# Substitutions in a minibinder against a Brachybacterium MarR family regulator

The target, a MarR family winged helix-turn-helix transcriptional regulator: MPPDEPAAPRVPRMDPVHARAWRALVTVGQQLPARLDAQLTDDAGIINIEYAILGALAAAPDSTLRMGALAEGSLSSTPRTSKAVTRLQKRGLVERTSCAGDGRAINVHLTREGLRTYLRATPPHIELARDTILGDLSDEELTTLAGLLERVTDRLDDH

The starting 65-residue minibinder: MSETAKRKKKVLYEDEDSEVWRELERKWFELLKEFDKNAGGLSPRERRDKFGELLFKMDREFMEE

Predicted starting complex, target first:
């Protein structure tokens, strides 16, 4: 048995297959959000977290979610989500309201202008995804990619 | 890309009060009504993910008419 050494962070294996896959994953994780922010800023004047918030609300019943559920639906922390909601509210794209019977709970509601902003942003956002980012991949490659990434995200969710 | 899709894209970027915008908004609310019938019990993340699939379908159908 090895001696009682302090646990060190695991380093990825150096074999070429693992190293290549790891670098590819990290590269996409760093570059994709930056590219999405650039496109959304240019085409709609919003950034990716704001687009995600508008989308989560657009998909919600009555276009309304509690702040915690909104953070979950936009894949962000509650503090980051709350700051983004403040920026969107100042632009008239969402509203905050108190829940009846629970004065500490905050609902966020998508305004009509917020929905319009989301819908205006979506066609160029889909075009970027379909034609630029994924455009060189076959249907078979896309199916494989989706399955592999879903396995990775499942492990991230489980720790 | 069809000429119709190119024209609709141009209007969406440049003309905020066009018939194209009203048609898109109308189709959105129709899609949302149908989605709401079938989305009970989903988490906010699950709703967003399923709704994303419908957005790709709507964009294709709307932009290619």
């Amino acid at each position: 048995m090895p001696p009682d050494e302090p646990a060190a962070p695991r380093v990825p294996r150096m074999d070429p297959v693992h190293a290549r896959a790891w670098r590819a994953l990290v590269t996409v994780g760093q570059q994709l959000p930056a590219r999405l922010d650039a496109q959304l800023t240019d085409d709609a004047g919003i950034i990716n977290i704001e687009y995600a918030i508008l989308g989560a609300l657009a998909a919600a019943p009555d276009s309304t979610l509690r702040m915690g559920a909104l953070a979950e639906g936009s894949l962000s922390s509650t503090p980051r989500t709350s700051k983004a909601v403040t920026r969107l509210q100042k632009r008239g794209l969402v509203e905050r309201t108190s829940c009846a019977g629970d004065g500490r709970a905050i609902n966020v509601h998508l305004t009509r202008e917020g929905l319009r902003t989301y819908l205006r942003a979506t066609p160029p956002h889909i075009e970027l995804a379909r034609d630029t980012i994924l455009g060189d991949l076959s249907d078979e490659e896309l199916t494989t990619l989706a399955g592999l990434l879903e396995r990775v995200t499942d492990r991230l969710d489980d720790h | 890309m069809s000429e119709t899709a190119k024209r609709k894209k141009k209007v969406l970027y440049e003309d905020e009060d066009s018939e194209v915008w009203r048609e898109l908004e109308r189709k959105w609310f129709e899609l949302l009504k149908e989605f709401d019938k079938n989305a009970g019990g989903l988490s906010p993340r699950e709703r967003r993910d399923k709704f994303g699939e419908l957005l790709f379908k709507m964009d294709r159908e709307f932009m290619e008419e």

The site is mostly helical and lies mainly within target residues 51–75 and 112–130, where nonpolar side chains sit among arginines and glutamates. The binder has three helices. Nothing here has been assayed: all structures and effects on binding are a model's predictions. Each candidate is built on and compared with the parent sequence, the best design up to that point.

## 1. W21F

Binder W21, in helix 2, rests against target R116, L119 and R120. In the W21F variant, predicted recognition of the target is about equal to that of the parent sequence, which is retained. Phenylalanine loses L119 but keeps both arginines, suggesting that a smaller ring suffices.

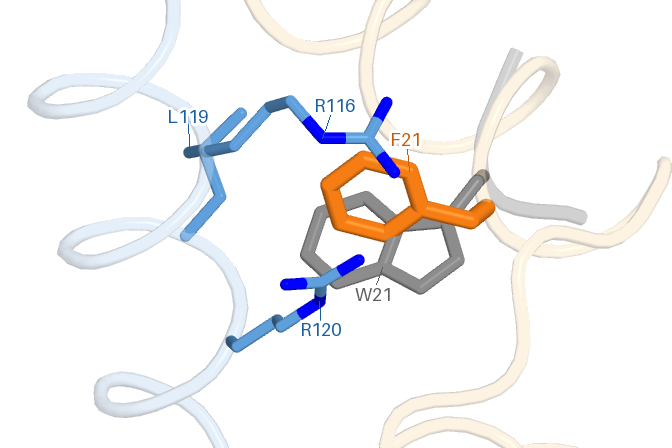
W21F, with the old side chain gray, the new one orange, and target R116, L119 and R120 blue. Each close-up shows one of several predicted models, with close polar atoms joined by dashes; the text goes by what most predictions agree on, which may be fewer bonds.

## 2. L12E

Binder L12, in helix 1, grazes target R120 and P123. Engineered into the parent sequence, L12E is predicted to preserve binding and is not adopted. The glutamate finds no steady partner, and binder K9 and Y13 lose target E127 and P124, respectively, apparently at little cost.

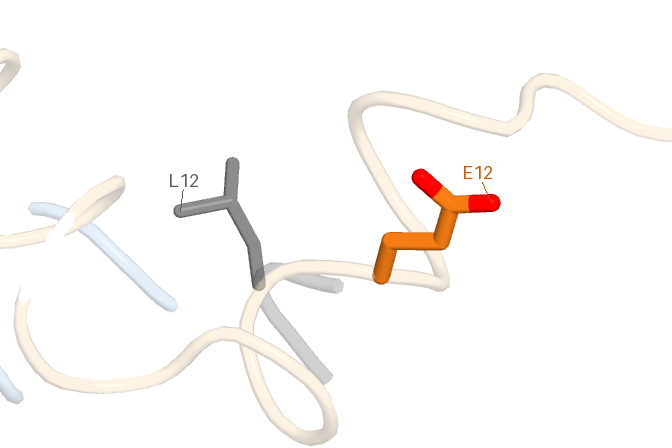
L12E, with the old binder overlaid on the new pose and no target residue near enough to draw.

## 3. E14S

Binder E14, in helix 1, has no lasting target contact. Against the parent sequence, E14S likely ties on predicted binding and is set aside. Serine is equally unengaged, consistent with a position outside the interface.

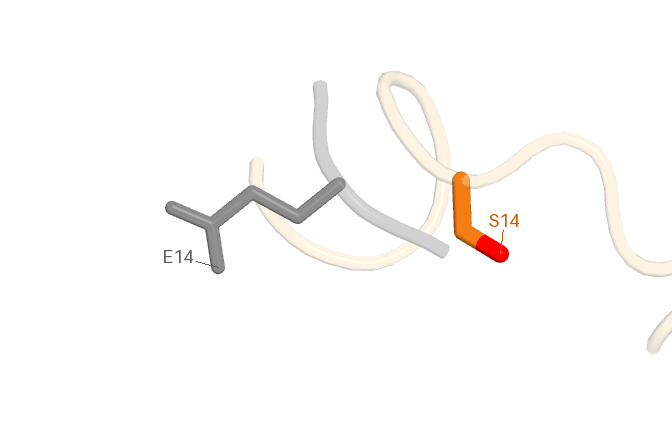
E14S, with no target residue within drawing range.

## 4. E16P

Binder loop residue E16 forms a salt bridge with target R120. Computationally, the binder carrying E16P binds comparably to the parent sequence, which stands. A backbone hydrogen bond to target R116 and a new salt bridge from binder E25 to that arginine may offset the lost pairing.

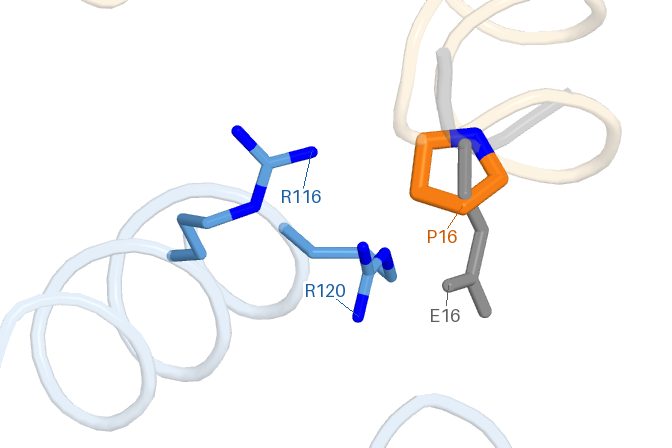
E16P with target R116 and R120.

## 5. F29L

Binder F29, in helix 2, lies against target L115. Consider F29L, which tends to leave modelled binding alone and is not kept. Leucine only brushes L115, so close packing here seems dispensable, although new contacts elsewhere may compensate.

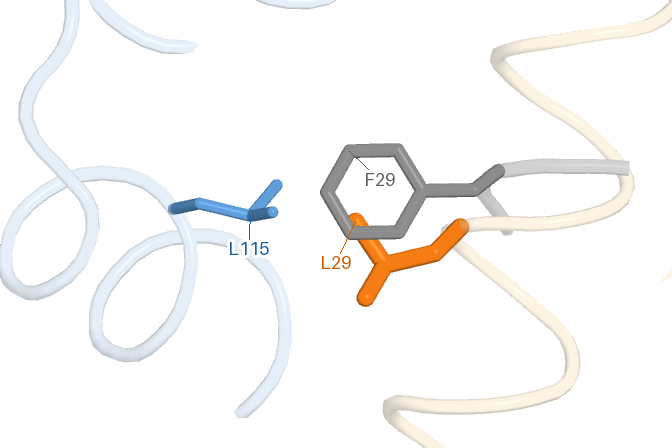
F29L beside target L115.

## 6. F56E

Binder F56, in helix 3, contacts target I126. In the F56E variant, predicted recognition is poorer than in the parent sequence, and the candidate is dropped. Its placement is too uncertain to assign contacts, but a carboxylate is plausibly a poor partner for isoleucine.

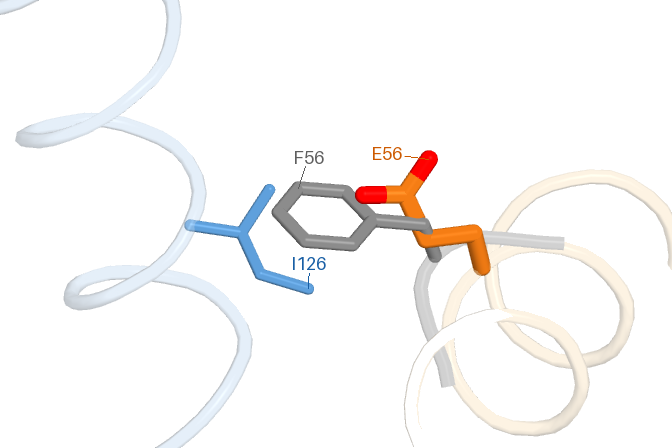
F56E with target I126.

## 7. R47L

Binder R47, in helix 3, hydrogen-bonds to the backbone of target A59 and leans on target P61. Introduced into the parent sequence, R47L loosens computed binding and is rejected. No reliable pose emerges; leucine's inability to make the side-chain hydrogen bond is one possible cause.

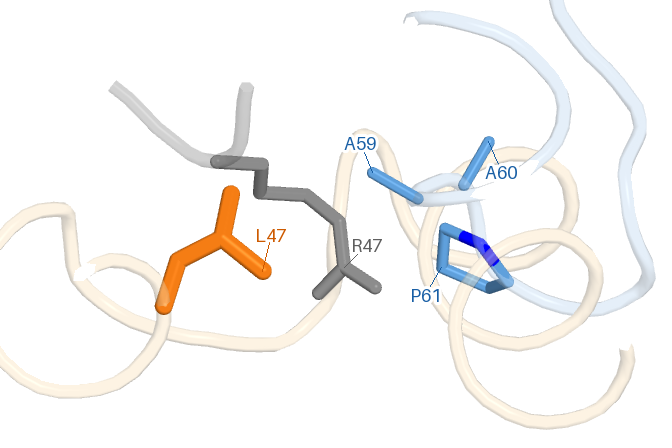
R47L overlaid on the earlier design's pose, with target A59, A60 and P61.

## 8. E25D

Binder E25, in helix 2, forms a salt bridge with target R112. Against the parent sequence, E25D likely loses on predicted binding and is discarded. The complex cannot be modelled with confidence. Aspartate keeps the charge but is one methylene shorter, so reach may matter.

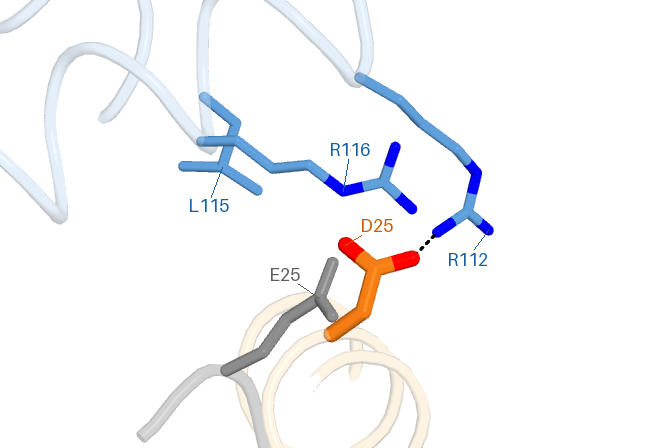
E25D with target R112, L115 and R116.

## 9. L32K+R60E

Binder L32, in helix 2, lightly touches target A58, while binder R60, in helix 3, has no steady partner. Computationally, the binder carrying L32K+R60E binds far more favorably than the parent sequence and replaces it.

Binder K32 packs against target A59 and hydrogen-bonds to the backbone of target A60. Binder E60 takes over from binder D59 in a salt bridge with target R130. Both the added donor and the charge reversal are plausible contributors, but neither is tested alone.

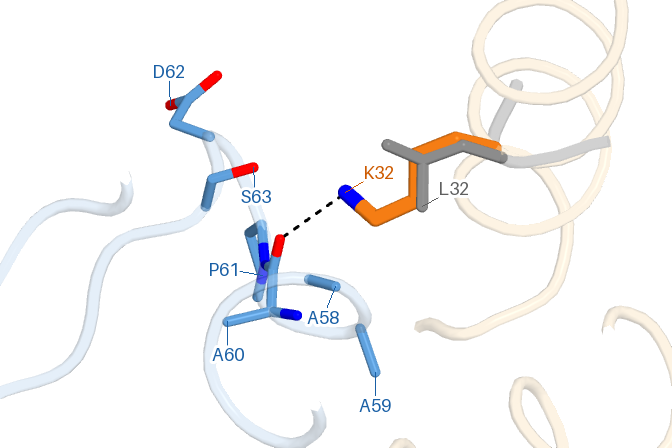
L32K with target residues A58 through S63.

## 10. L24V

Binder L24, in helix 2, packs against target L119. Consider L24V, which tends to worsen predicted binding and is not carried forward. Valine still touches L119, but binder E25 loses its salt bridge with target R116. That loss, or valine's lower helix propensity, may be responsible.

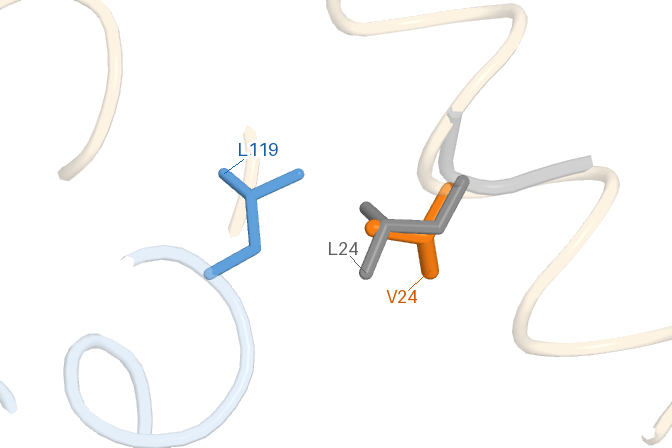
L24V beside target L119.

## 11. L24F+D59K

Binder L24 meets target L119, and binder D59, in helix 3, meets target I126. In the L24F+D59K variant, modelled recognition is poorer than in the parent sequence, which stays.

Binder K59 contacts target P123 and forms a salt bridge with target E127, while binder F24 only skims target L119 and P123. Binder E16 and E25 each lose a contact with target R116. The ring may fit badly, but the two effects cannot be separated.

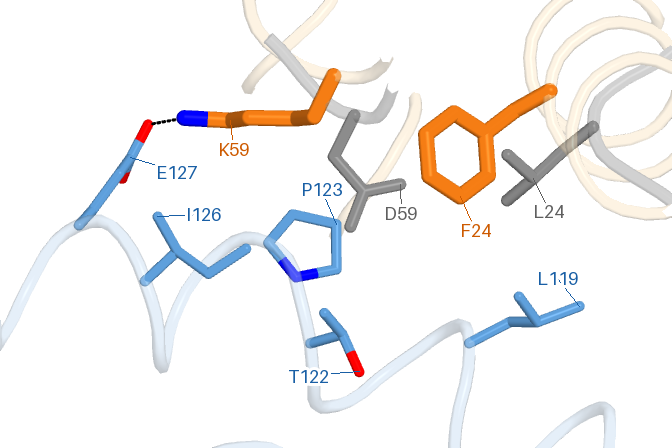
L24F+D59K with target L119, T122, P123, I126 and E127.

## 12. W28F

Binder W28, in helix 2, sits against target A58, L115 and L119. Engineered into the parent sequence, W28F is predicted to tighten binding and is carried forward. Phenylalanine keeps the same partners, while binder K32 gains a hydrogen bond to the target A58 backbone and binder F56 reaches target T122. The smaller ring may let the helices settle closer.

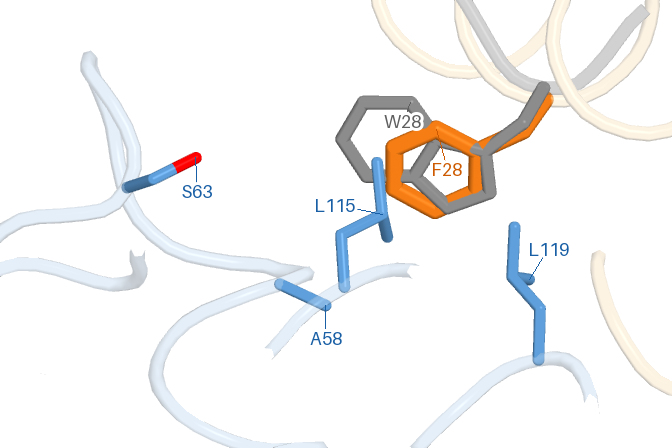
W28F with target A58, S63, L115 and L119.

## 13. W21E

Binder W21 still covers target R116, L119 and R120. Against the parent sequence, W21E likely loses on computed binding and is dropped. Glutamate forms a salt bridge with R120 but gives up the packing. Given the tolerance of phenylalanine, a broad nonpolar face appears more useful here than a complementary charge.

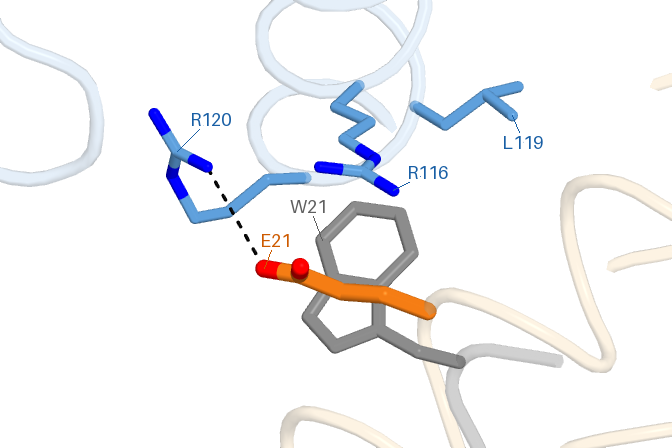
W21E with target R116, L119 and R120.

## 14. D59I

Binder D59 touches target I126 and has no salt bridge in the parent sequence. Computationally, the binder carrying D59I binds far more favorably, and it becomes the parent sequence. Isoleucine spans target T122, P123 and I126, probably covering this largely nonpolar patch without the cost of burying a charge.

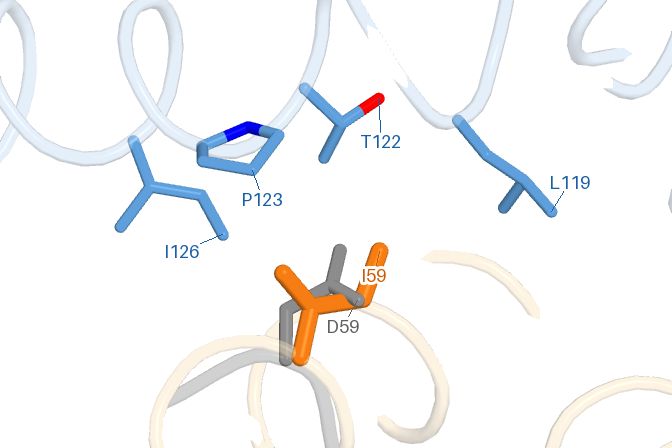
D59I with target L119, T122, P123 and I126.

## 15. L55E

Binder L55, in helix 3, contacts target Y118 and L119. Consider L55E, which tends to leave predicted binding unchanged and is not adopted. Glutamate still lies against Y118 and adds a hydrogen bond to it, perhaps balancing the loss of L119.

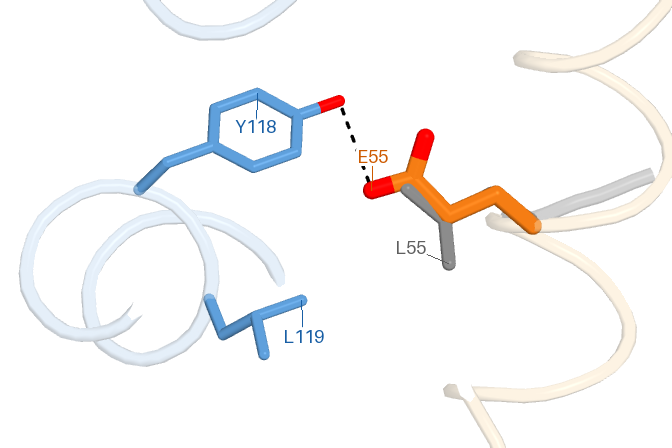
L55E with target Y118 and L119.

## 16. E60D

Binder E60 rests on target I126 and pairs with target R130. In the E60D variant, predicted recognition roughly matches that of the parent sequence, which is retained. Aspartate keeps only the salt bridge, suggesting that charge matters more than length here.

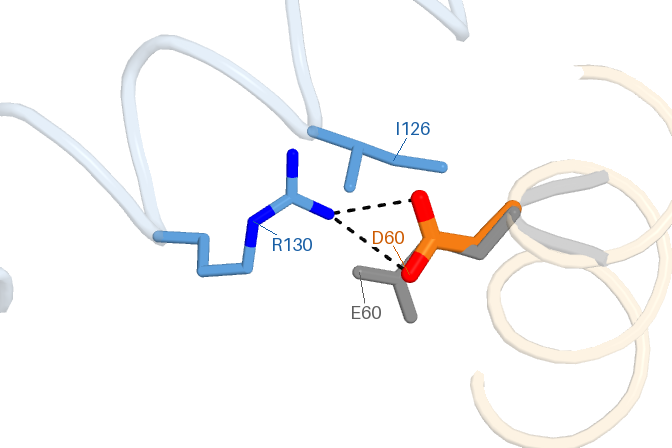
E60D with target I126 and R130.

## 17. F51Y

Binder F51, in helix 3, lies against target A59. Placed in the parent sequence, F51Y is expected to preserve binding and is not kept. Tyrosine makes the same contact, and its hydroxyl seems to add nothing.

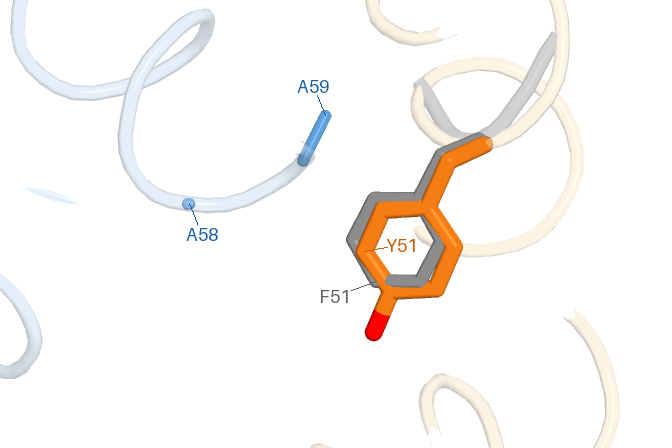
F51Y with target A58 and A59.

## The resulting design

The best design overall carries W28F+L32K+D59I+R60E. Its interface is confidently modelled, and its predicted binding is far better than that of the starting design.

Final sequence: MSETAKRKKKVLYEDEDSEVWRELERKFFELKKEFDKNAGGLSPRERRDKFGELLFKMIEEFMEE

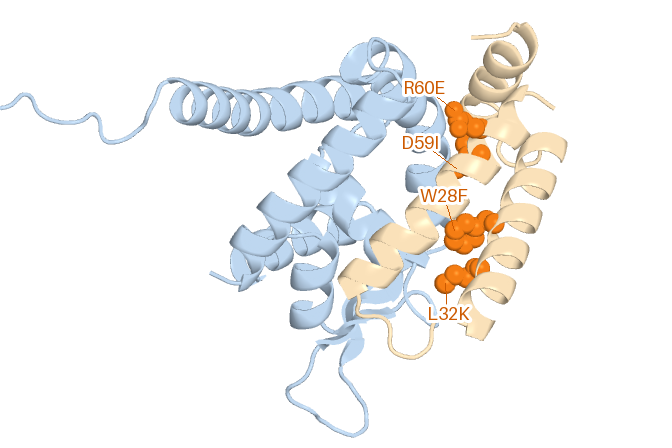
The final complex, with the target pale blue, the binder pale orange, and side chains that differ from the start as orange spheres.

## What this target wants from a binder

The predictions favor a nonpolar center: an aromatic ring at binder position 21, leucine at 24 and phenylalanine rather than tryptophan at 28, around target L115–R120. Binder F56 and I59 extend that surface over target T122, P123 and I126.

Around this center, they favor long hydrogen-bond donors at binder positions 32 and 47, facing the backbone of target A58–A60, and acids facing target arginines. Binder position 25 prefers glutamate, whereas 60 accepts either acid. The benefit at 32 and 60 is seen only jointly.

Binder positions 12, 14, 16, 29, 51 and 55 tolerate the substitutions tried, without predicted gain. The predictions disfavor glutamate at binder position 21 or 56, shorter side chains at 24 or 25, leucine at 47, and the L24F+D59K pair. A new salt bridge does not necessarily repay the packing given up for it.